# Fitting a minibinder to a MarR family regulator

How can a small protein grip a surface where oily and polar groups lie side by side? This mostly helical site, on a MarR family transcriptional regulator from an unclassified Paenibacillus, mixes aromatic and aliphatic side chains with amides and charges. Covering the former is generally favorable, while burying the latter means replacing the water around them.

Target sequence: MKTINEMRTGALLRSAYQEVAKIINQKMESVGYEDIRTTHTPVLQPLYFSDSGLTATELAERSGITKQSMGELVKYLERQGYIHREKSQKDLRAWLIVLTPKGIEMMNKLYGIVTELDEEFAKKFGEESFSDLRDKLLNFIPIVQTINKR

Starting binder, 87 residues: VKLDENIDLDTVYPAEAWRQMEAFAKYLKKALKEKGFIPEDEKPHANQVFLIARYLLKEGRLPDDLKKKFEVFARIINYLVDLGPGV

Predicted structure:
């Protein structure tokens, strides 16, 4: 087992995310959402901000996961009552995926939890230090994406 | 942070886009409270402010002086969502 001092960037990011995800999932369970995990956000987040819903293809493209994996997430979330399909008025062959009222309420709770958690991080980490960490992570994403396209 | 209604999402650093998203959300939240669309004692997060403003726009009830700011806010949010998953 490697110590923290021997971990490379990818492993550090995975470890930090795993600890954050544990907290988020636990808090969501404590308020009655036992069937939601942070791994569901590739479906939920784009839908939250969408005006009229999105197709599974659009969700897969925007989130960078396979169409098959997106289909599995969509099927699960639909069974749990968080999303639902509507026929597209624009393209009658297409199904649009939209959040249900239950889905919107759940996402509002999730966003509240993560906002409060970030405030806690800032207090414990130092406000300026945490802000700097956030800036660096945000700016790192497109750098990694550029390398990945090679 | 001053609102940049002319933000160039093709060249902006993601950290600056995030700060602008927060600034627009704060501005819209304050304005919607002042105009009576959000109760003063409510504490909506930025994402909820987006939903409220979008609803008002669809209903024809978003004040004209907030429409440009909501348009920019929405463009920044979509930029950030497409950058990568967030929560």

All structures and binding effects here are computed, not measured. Each variant is compared with the parent, the best design up to that point. Substitutions always belong to the binder, and target residues are identified as such.

## R19Y and F50M

R19 in helix 1 forms a salt bridge with target D135, and F50 in helix 2 rests against target F49. What happens with tyrosine and methionine in their places?

Result: The predicted effect is strongly negative, and no reliable binding arrangement emerges. Tyrosine cannot supply the charge and methionine lacks the ring, so either loss could be responsible.

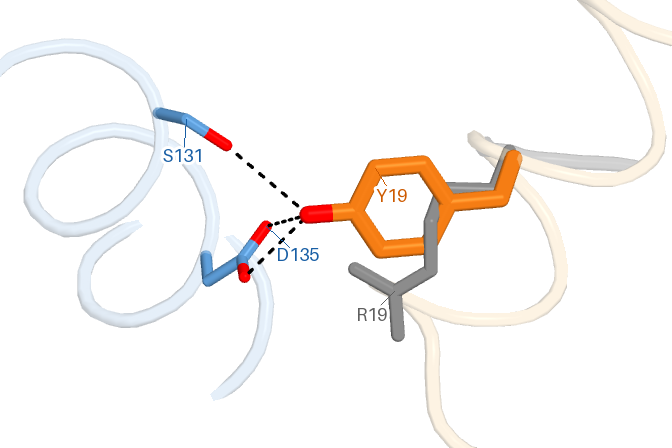
R19Y near target S131 and D135, with the old side chain gray, the new one orange and target residues blue, as in all close-ups. Only one of the repeated predictions is pictured each time, with dashes for its possible hydrogen bonds; the text counts only contacts that most of the models share.

## N47G, L51Q, N78H and V87I

In helix 2, N47 touches target Y48, F49 and Y111, and L51 meets target Y48. N78 in helix 3 hydrogen-bonds to target R62, while terminal V87 touches target V114. How does replacing all four turn out?

Result: The predicted effect is positive, and this becomes the parent. G47 keeps a backbone hydrogen bond to target Y48, while Q51 and H78 bond to the backbones of target Y48 and F49, respectively, and lie against those residues. I87 nestles among target T41, L110 and Y111, its backbone bonding to target Y17. Binder H45 also shifts toward target N108. Backbone pairing and a better-seated tail may both help, but no substitution can be credited alone.

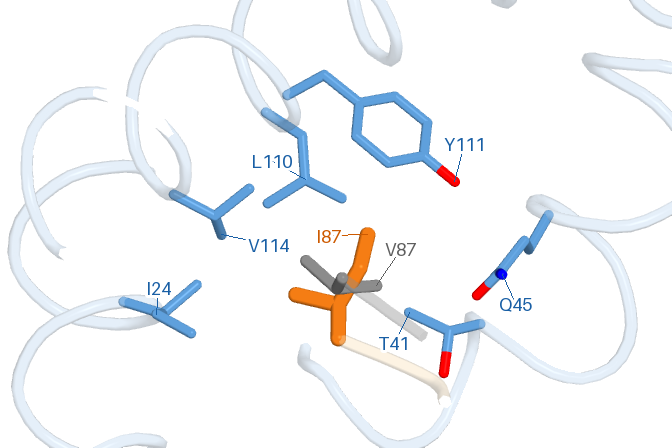
V87I with target I24, T41, Q45, L110, Y111 and V114.

## Y13S and G84V

Both positions lie in loops. Y13 only grazes target N139, and G84 has no lasting contact. What comes of shrinking one and enlarging the other?

Result: A positive predicted effect carries both forward. S13 remains peripheral. The V84 backbone hydrogen-bonds to target Q45, which binder V81 now also touches, although L83 loses its bond to target Q145. Valine may steady the tail by restricting its backbone, but its contribution is not separated from serine's.

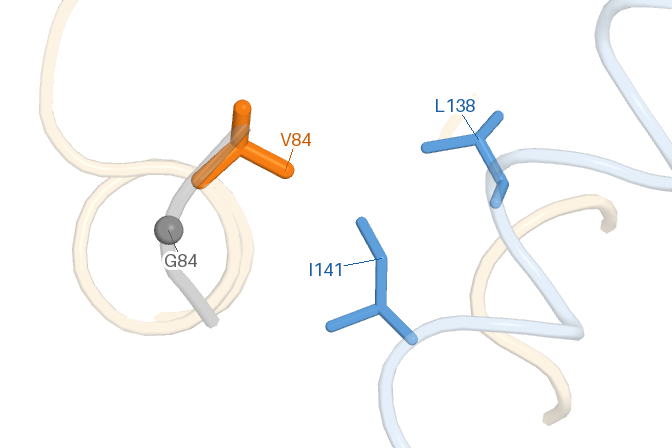
G84V beside target L138 and I141.

## P14L and F50M

P14 in helix 1 fits against target L138, N139 and P142, and F50 touches target F49. Can flexible nonpolar chains stand in for these rings?

Result: The parent stays, as the predicted effect is strongly negative. M50 still reaches target F49, but L14 meets target L138 and I141, and binder A15 and W18 lose contacts nearby. Leucine plausibly displaces helix 1, though F50M may share the blame.

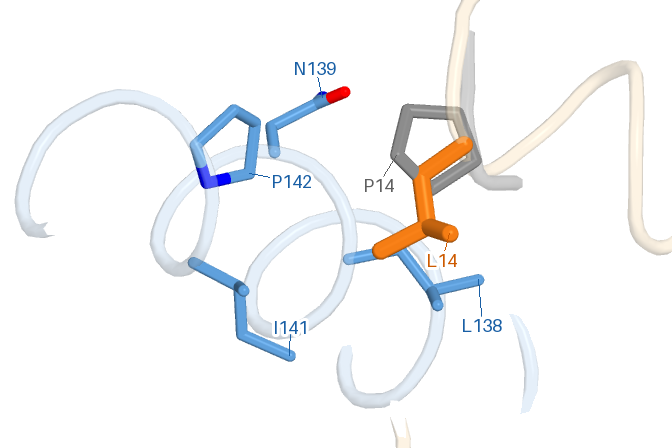
P14L among target L138, N139, I141 and P142.

## A15L, F50M, K58Q and V84I

A15 in helix 1 touches target D135 and bonds through its backbone to target N139. F50 meets target F49, while K58 in helix 2 bonds to the backbone of target D51, and V84 to target Q45. How does this combination fare?

Result: The predicted effect is negative by a wide margin. I84 adds contact with target I141, but Q58 is unengaged, L15 loses the bond to target N139, and binder P14 loses part of its seat. Crowding at position 15 is one possible cause. F50M recurs in these setbacks but is never tested alone.

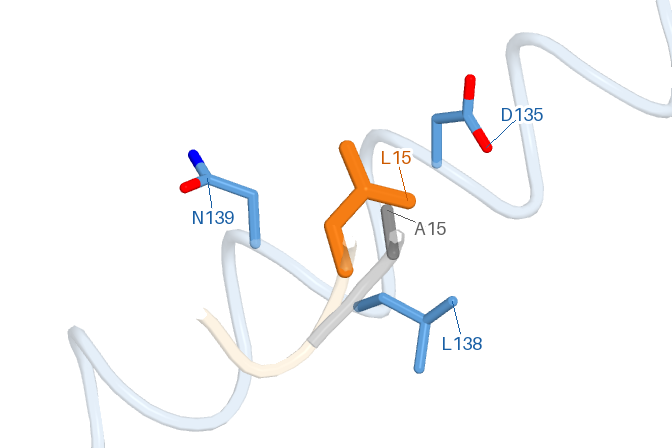
A15L with target D135, L138 and N139.

## D82Y

D82 in helix 3 forms a salt bridge with target R62. What is the effect of trading that charge for an aromatic ring?

Result: This lone substitution has a positive predicted effect and joins the parent. Y82 lies against target R62, while binder P85 gains a backbone hydrogen bond to target Q45 and I87 gains contact with it. An exposed salt bridge competes with water, so a ring covering the arginine may be worth more, especially if the tail settles too.

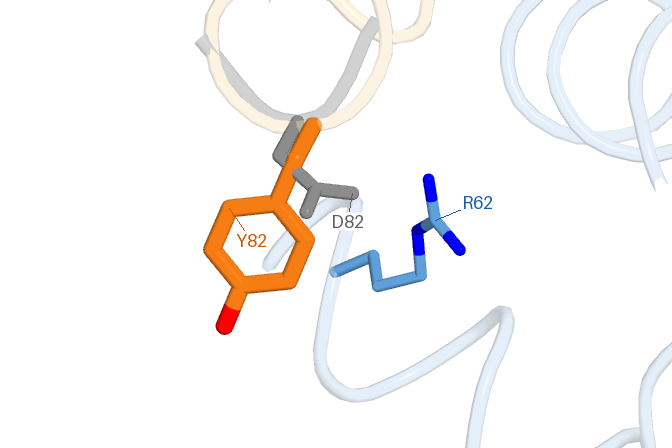
D82Y beside target R62.

## A15S, K58M, Y82F and P85M

The backbones of A15 and P85 bond to target N139 and Q45, respectively. K58 brushes target D51, and Y82 leans on target R62. What follows when one position gains a hydroxyl, another loses one, and two become methionine?

Result: The predicted effect is negative. S15 adds a hydrogen bond to target N139, but M58, F82 and M85 find no stable partners, and binder V84 and I87 lose backbone bonds. The loosened tail probably outweighs any local gain, though the tyrosine hydroxyl's role remains unresolved.

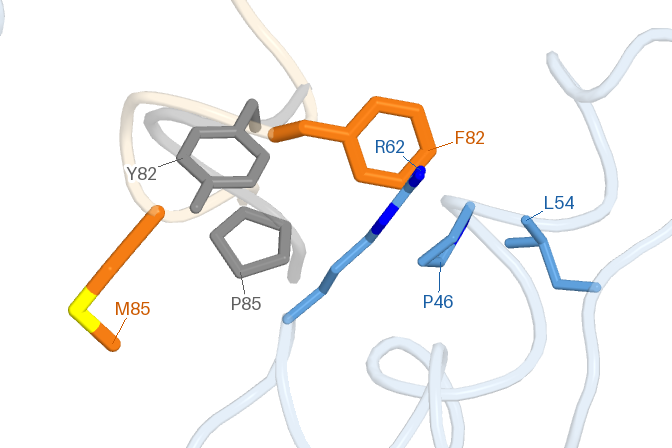
P85M and Y82F near target P46, L54 and R62, with the old binder laid onto the new pose.

## Q48E

Binder Q48 in helix 2 touches target N108. Does a negative charge matter here?

Result: The predicted effect is essentially neutral, and the parent is kept. E48 makes the same contact, suggesting that the similar shape suffices.

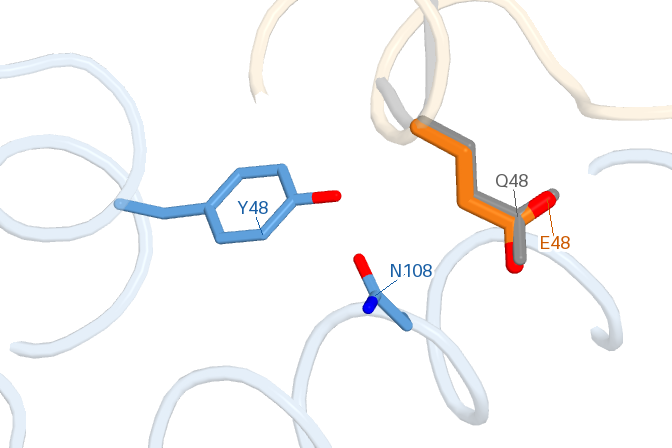
Binder Q48E with target Y48 and N108.

## S13H, H45T, G86Y and I87W

S13 skims target N139, and loop residue H45 engages target N108 and Y111. G86 lightly meets target T41, P42 and Q45, while I87 sits among target T41, Q45, L110 and Y111. How do three larger side chains and a smaller one compare?

Result: Together they have a strongly negative predicted effect. H13 bonds to target N139 and Y86 touches target T41, but T45 loses the bond to target N108. W87 leaves the isoleucine's pocket for target Q45 and F49. Tryptophan may be too bulky, and threonine may be too short.

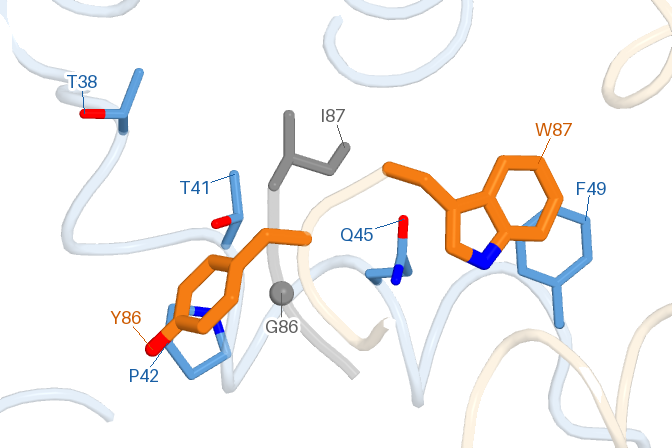
I87W and G86Y near target T38, T41, P42, Q45 and F49, with the old binder laid onto the new pose.

## P14R

P14 sits against target L138, N139 and P142. What does a long, charged side chain do here?

Result: Even alone, its predicted effect is strongly negative. R14 hydrogen-bonds to target Q145 and touches target L138, I141 and P142. Yet binder A15 and V84 lose backbone bonds, and L83 leaves target I141. As with leucine, the larger residue reaches target I141 while its neighbors lose their hold, suggesting that compact proline lets the surrounding interface close.

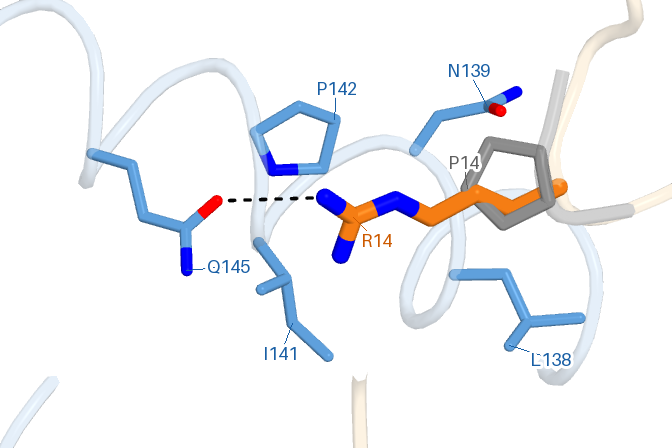
P14R among target L138, N139, I141, P142 and Q145.

## V1E

V1, in the opening loop, makes no sustained target contact. Does glutamate change anything?

Result: The predicted effect is negligible, so V1 stays. E1 is equally unengaged and presumably faces water.

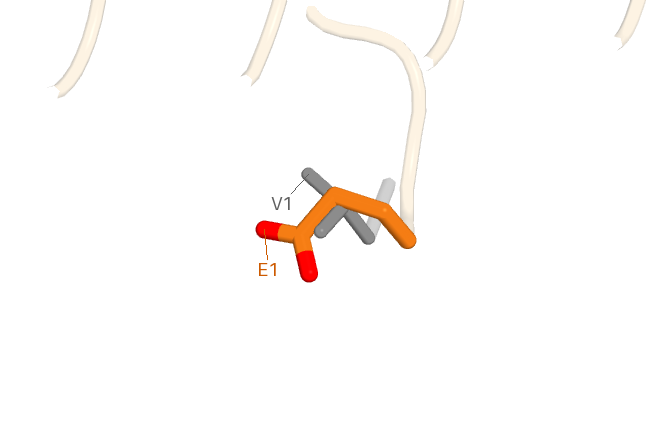
V1E, with no target residue close enough to draw.

## P85R

The P85 backbone hydrogen-bonds to target Q45. How does the tail respond to arginine?

Result: The predicted effect is about neutral, leaving the parent in place. R85 gives up that bond and touches target S63. Binder L83 gains contacts with target P142 and Q145, while I87 loses target Q45. These exchanges may roughly cancel.

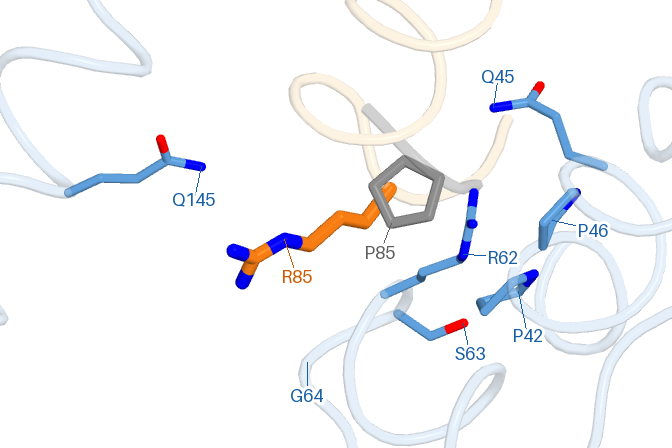
P85R with target P42, Q45, P46, R62, S63, G64 and Q145.

## W18Y, R19K, I77R and I87E

In helix 1, W18 covers target R134 and L138, and R19 pairs with target D135. I77 in helix 3 touches target F49, and I87 occupies its pocket by target L110 and Y111. What do two conservative substitutions and two new charges produce?

Result: No dependable complex is modelled, and the predicted effect is strongly negative. Charges replacing both isoleucines would be costly to bury, though the helix 1 substitutions could also contribute.

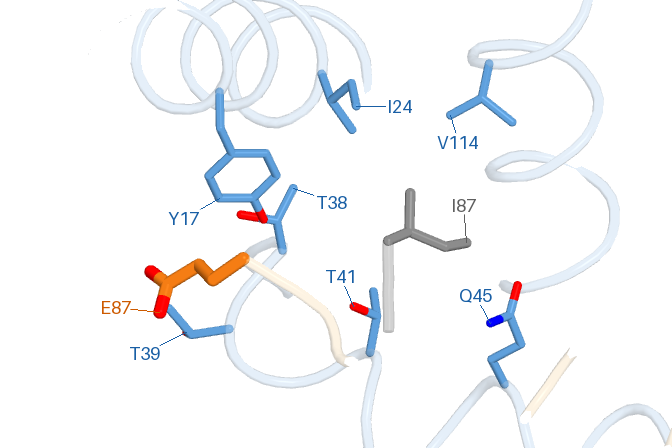
I87E near target Y17, I24, T38, T39, T41, Q45 and V114, with the variant laid onto the earlier design's pose.

## K58R and L83E

K58 barely reaches target D51, while L83 in helix 3 rests on target I141. How do arginine and glutamate perform?

Result: The balance is a large negative predicted effect. R58 gains a salt bridge and a hydrogen bond to target D51, but E83 has no steady partner, and binder V84, P85 and I87 lose backbone bonds. The leucine's nonpolar contact may be what holds the tail in position.

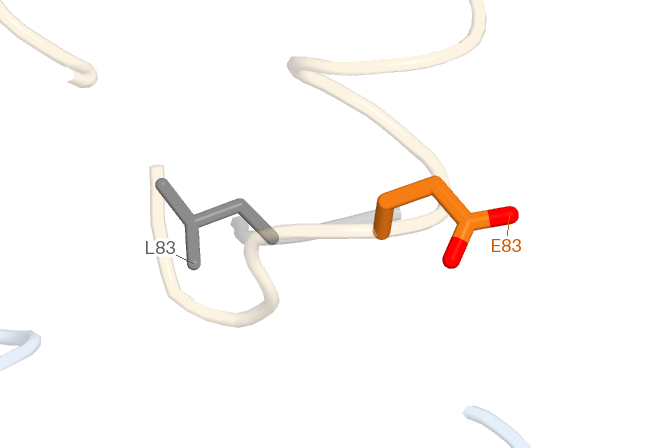
L83E, with the old binder laid onto the new pose and no target residue close enough to draw.

## V1E and Q48E

V1 has no steady partner, and binder Q48 touches target N108. What happens when these two substitutions are combined?

Result: Again the predicted effect is neutral, and neither is adopted. E1 stays free and E48 keeps its contact. Binder I87 loses touch with target Q45, apparently at little cost.

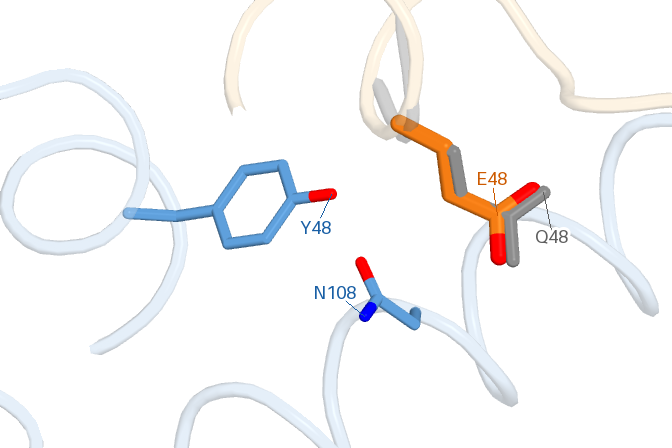
Binder Q48E beside target Y48 and N108.

## G47I and Y82D

The G47 backbone bonds to target Y48, and Y82 lies against target R62. What comes of adding a branched side chain and restoring aspartate?

Result: The predicted effect is sharply negative, with no trustworthy pose. Reversing D82Y should cost something, but earlier parents form modelled complexes with aspartate. Suspicion therefore falls on isoleucine, whose branching may crowd a position that accommodates glycine or asparagine.

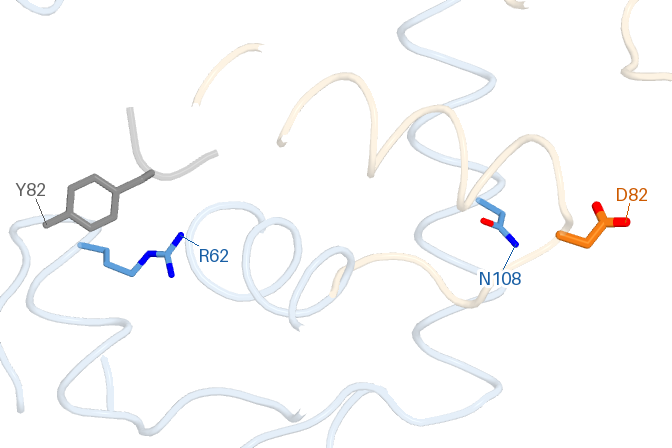
Y82D near target R62 and N108, with the variant laid onto the earlier design's pose.

## Q51M, L83H, V84A and I87T

Q51 bonds to the backbone of target Y48, L83 touches target I141, V84 bonds to target Q45, and I87 sits by target L110 and Y111. What does replacing this set do?

Result: The binder cannot be placed with confidence, and the predicted effect is strongly negative. Methionine removes a side-chain hydrogen-bonding group, while the other substitutions make the tail region less hydrophobic. Several supports may weaken at once.

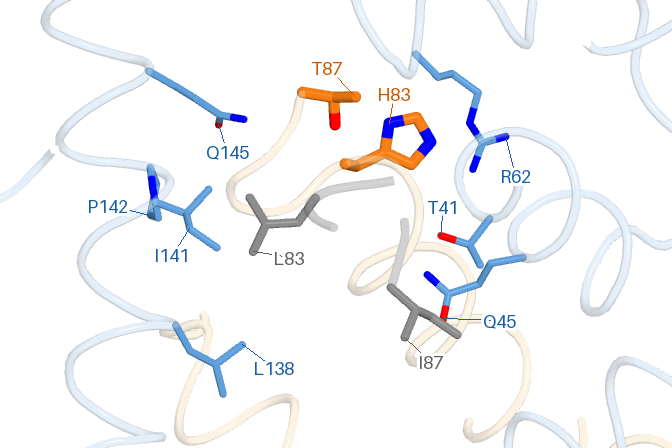
I87T and L83H near target T41, Q45, R62, L138, I141, P142 and Q145, with the variant laid onto the earlier design's pose.

## K2E

K2, in the opening loop, has no lasting target contact. Does reversing its charge register?

Result: There is no appreciable predicted effect, and K2 is retained. E2 also lacks a partner, consistent with this end lying outside the interface.

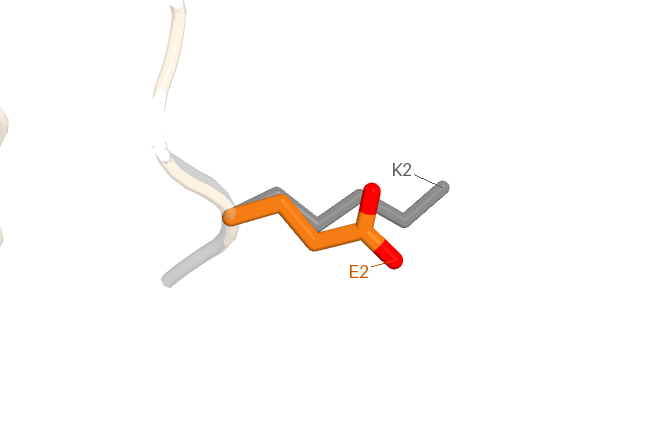
K2E, with no target residue near enough to show.

## S13V, P14I, R19Q and V81Y

S13 grazes target N139, P14 fits against target L138, N139 and P142, and R19 pairs with target D135. V81 in helix 3 touches target Q45, P46 and F49. How does remodelling both regions fare?

Result: The predicted effect is heavily negative. V13 stays peripheral, and Y81 reaches target Y111 but leaves target P46. Q19 loses the salt bridge and I14 shifts to target I141, while binder A15 and L83 lose contacts. This resembles the other proline replacements, though the lost charge and larger residue 81 may also matter.

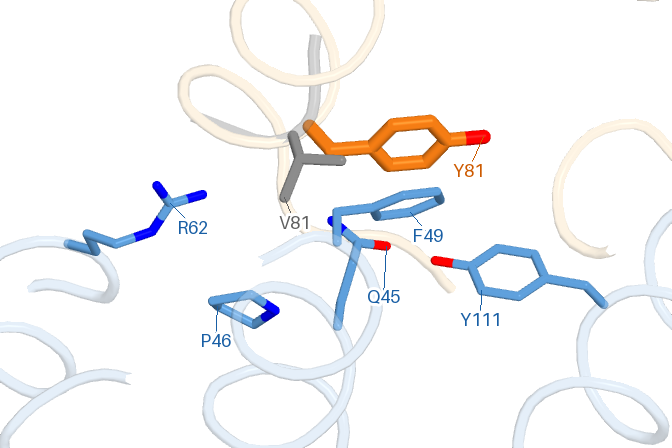
V81Y among target Q45, P46, F49, R62 and Y111.

## What this target wants

The best design carries Y13S, N47G, L51Q, N78H, D82Y, G84V and V87I. Its predicted binding is far better than the starting binder's, with a confidently modelled interface.

Final binder: VKLDENIDLDTVSPAEAWRQMEAFAKYLKKALKEKGFIPEDEKPHAGQVFQIARYLLKEGRLPDDLKKKFEVFARIIHYLVYLVPGI

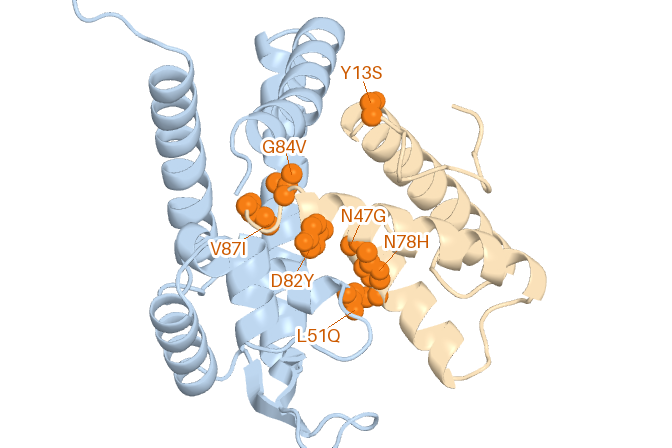
The final complex, with the target pale blue, the binder pale orange and side chains that differ from the start as orange spheres.

In helix 1, the predictions favor compact P14 and A15 against the target helix bearing L138 and N139, with W18 alongside and R19 paired to target D135. Around target Y48 and F49, they favor G47, hydrogen-bonding Q51 and H78, and nonpolar F50, I77 and V81, with H45 reaching target N108. Toward the tail, they favor Y82 against target R62, aliphatic L83 on target I141, V84 presenting its backbone to target Q45, and I87 by target L110 and Y111.

The clearest evidence concerns P14 and Y82, each tested singly. Most other preferences are inferred from combined substitutions or modelled contacts. Binder positions 1, 2, 48 and 85 tolerate the charges tried alone there.

The predictions argue against bulk at binder position 14, and probably at 15 and 47, and against polar or charged replacements for the nonpolar anchors at 77, 83 and 87. A new hydrogen bond or salt bridge is a poor trade when it comes with the loss of the close fit around it.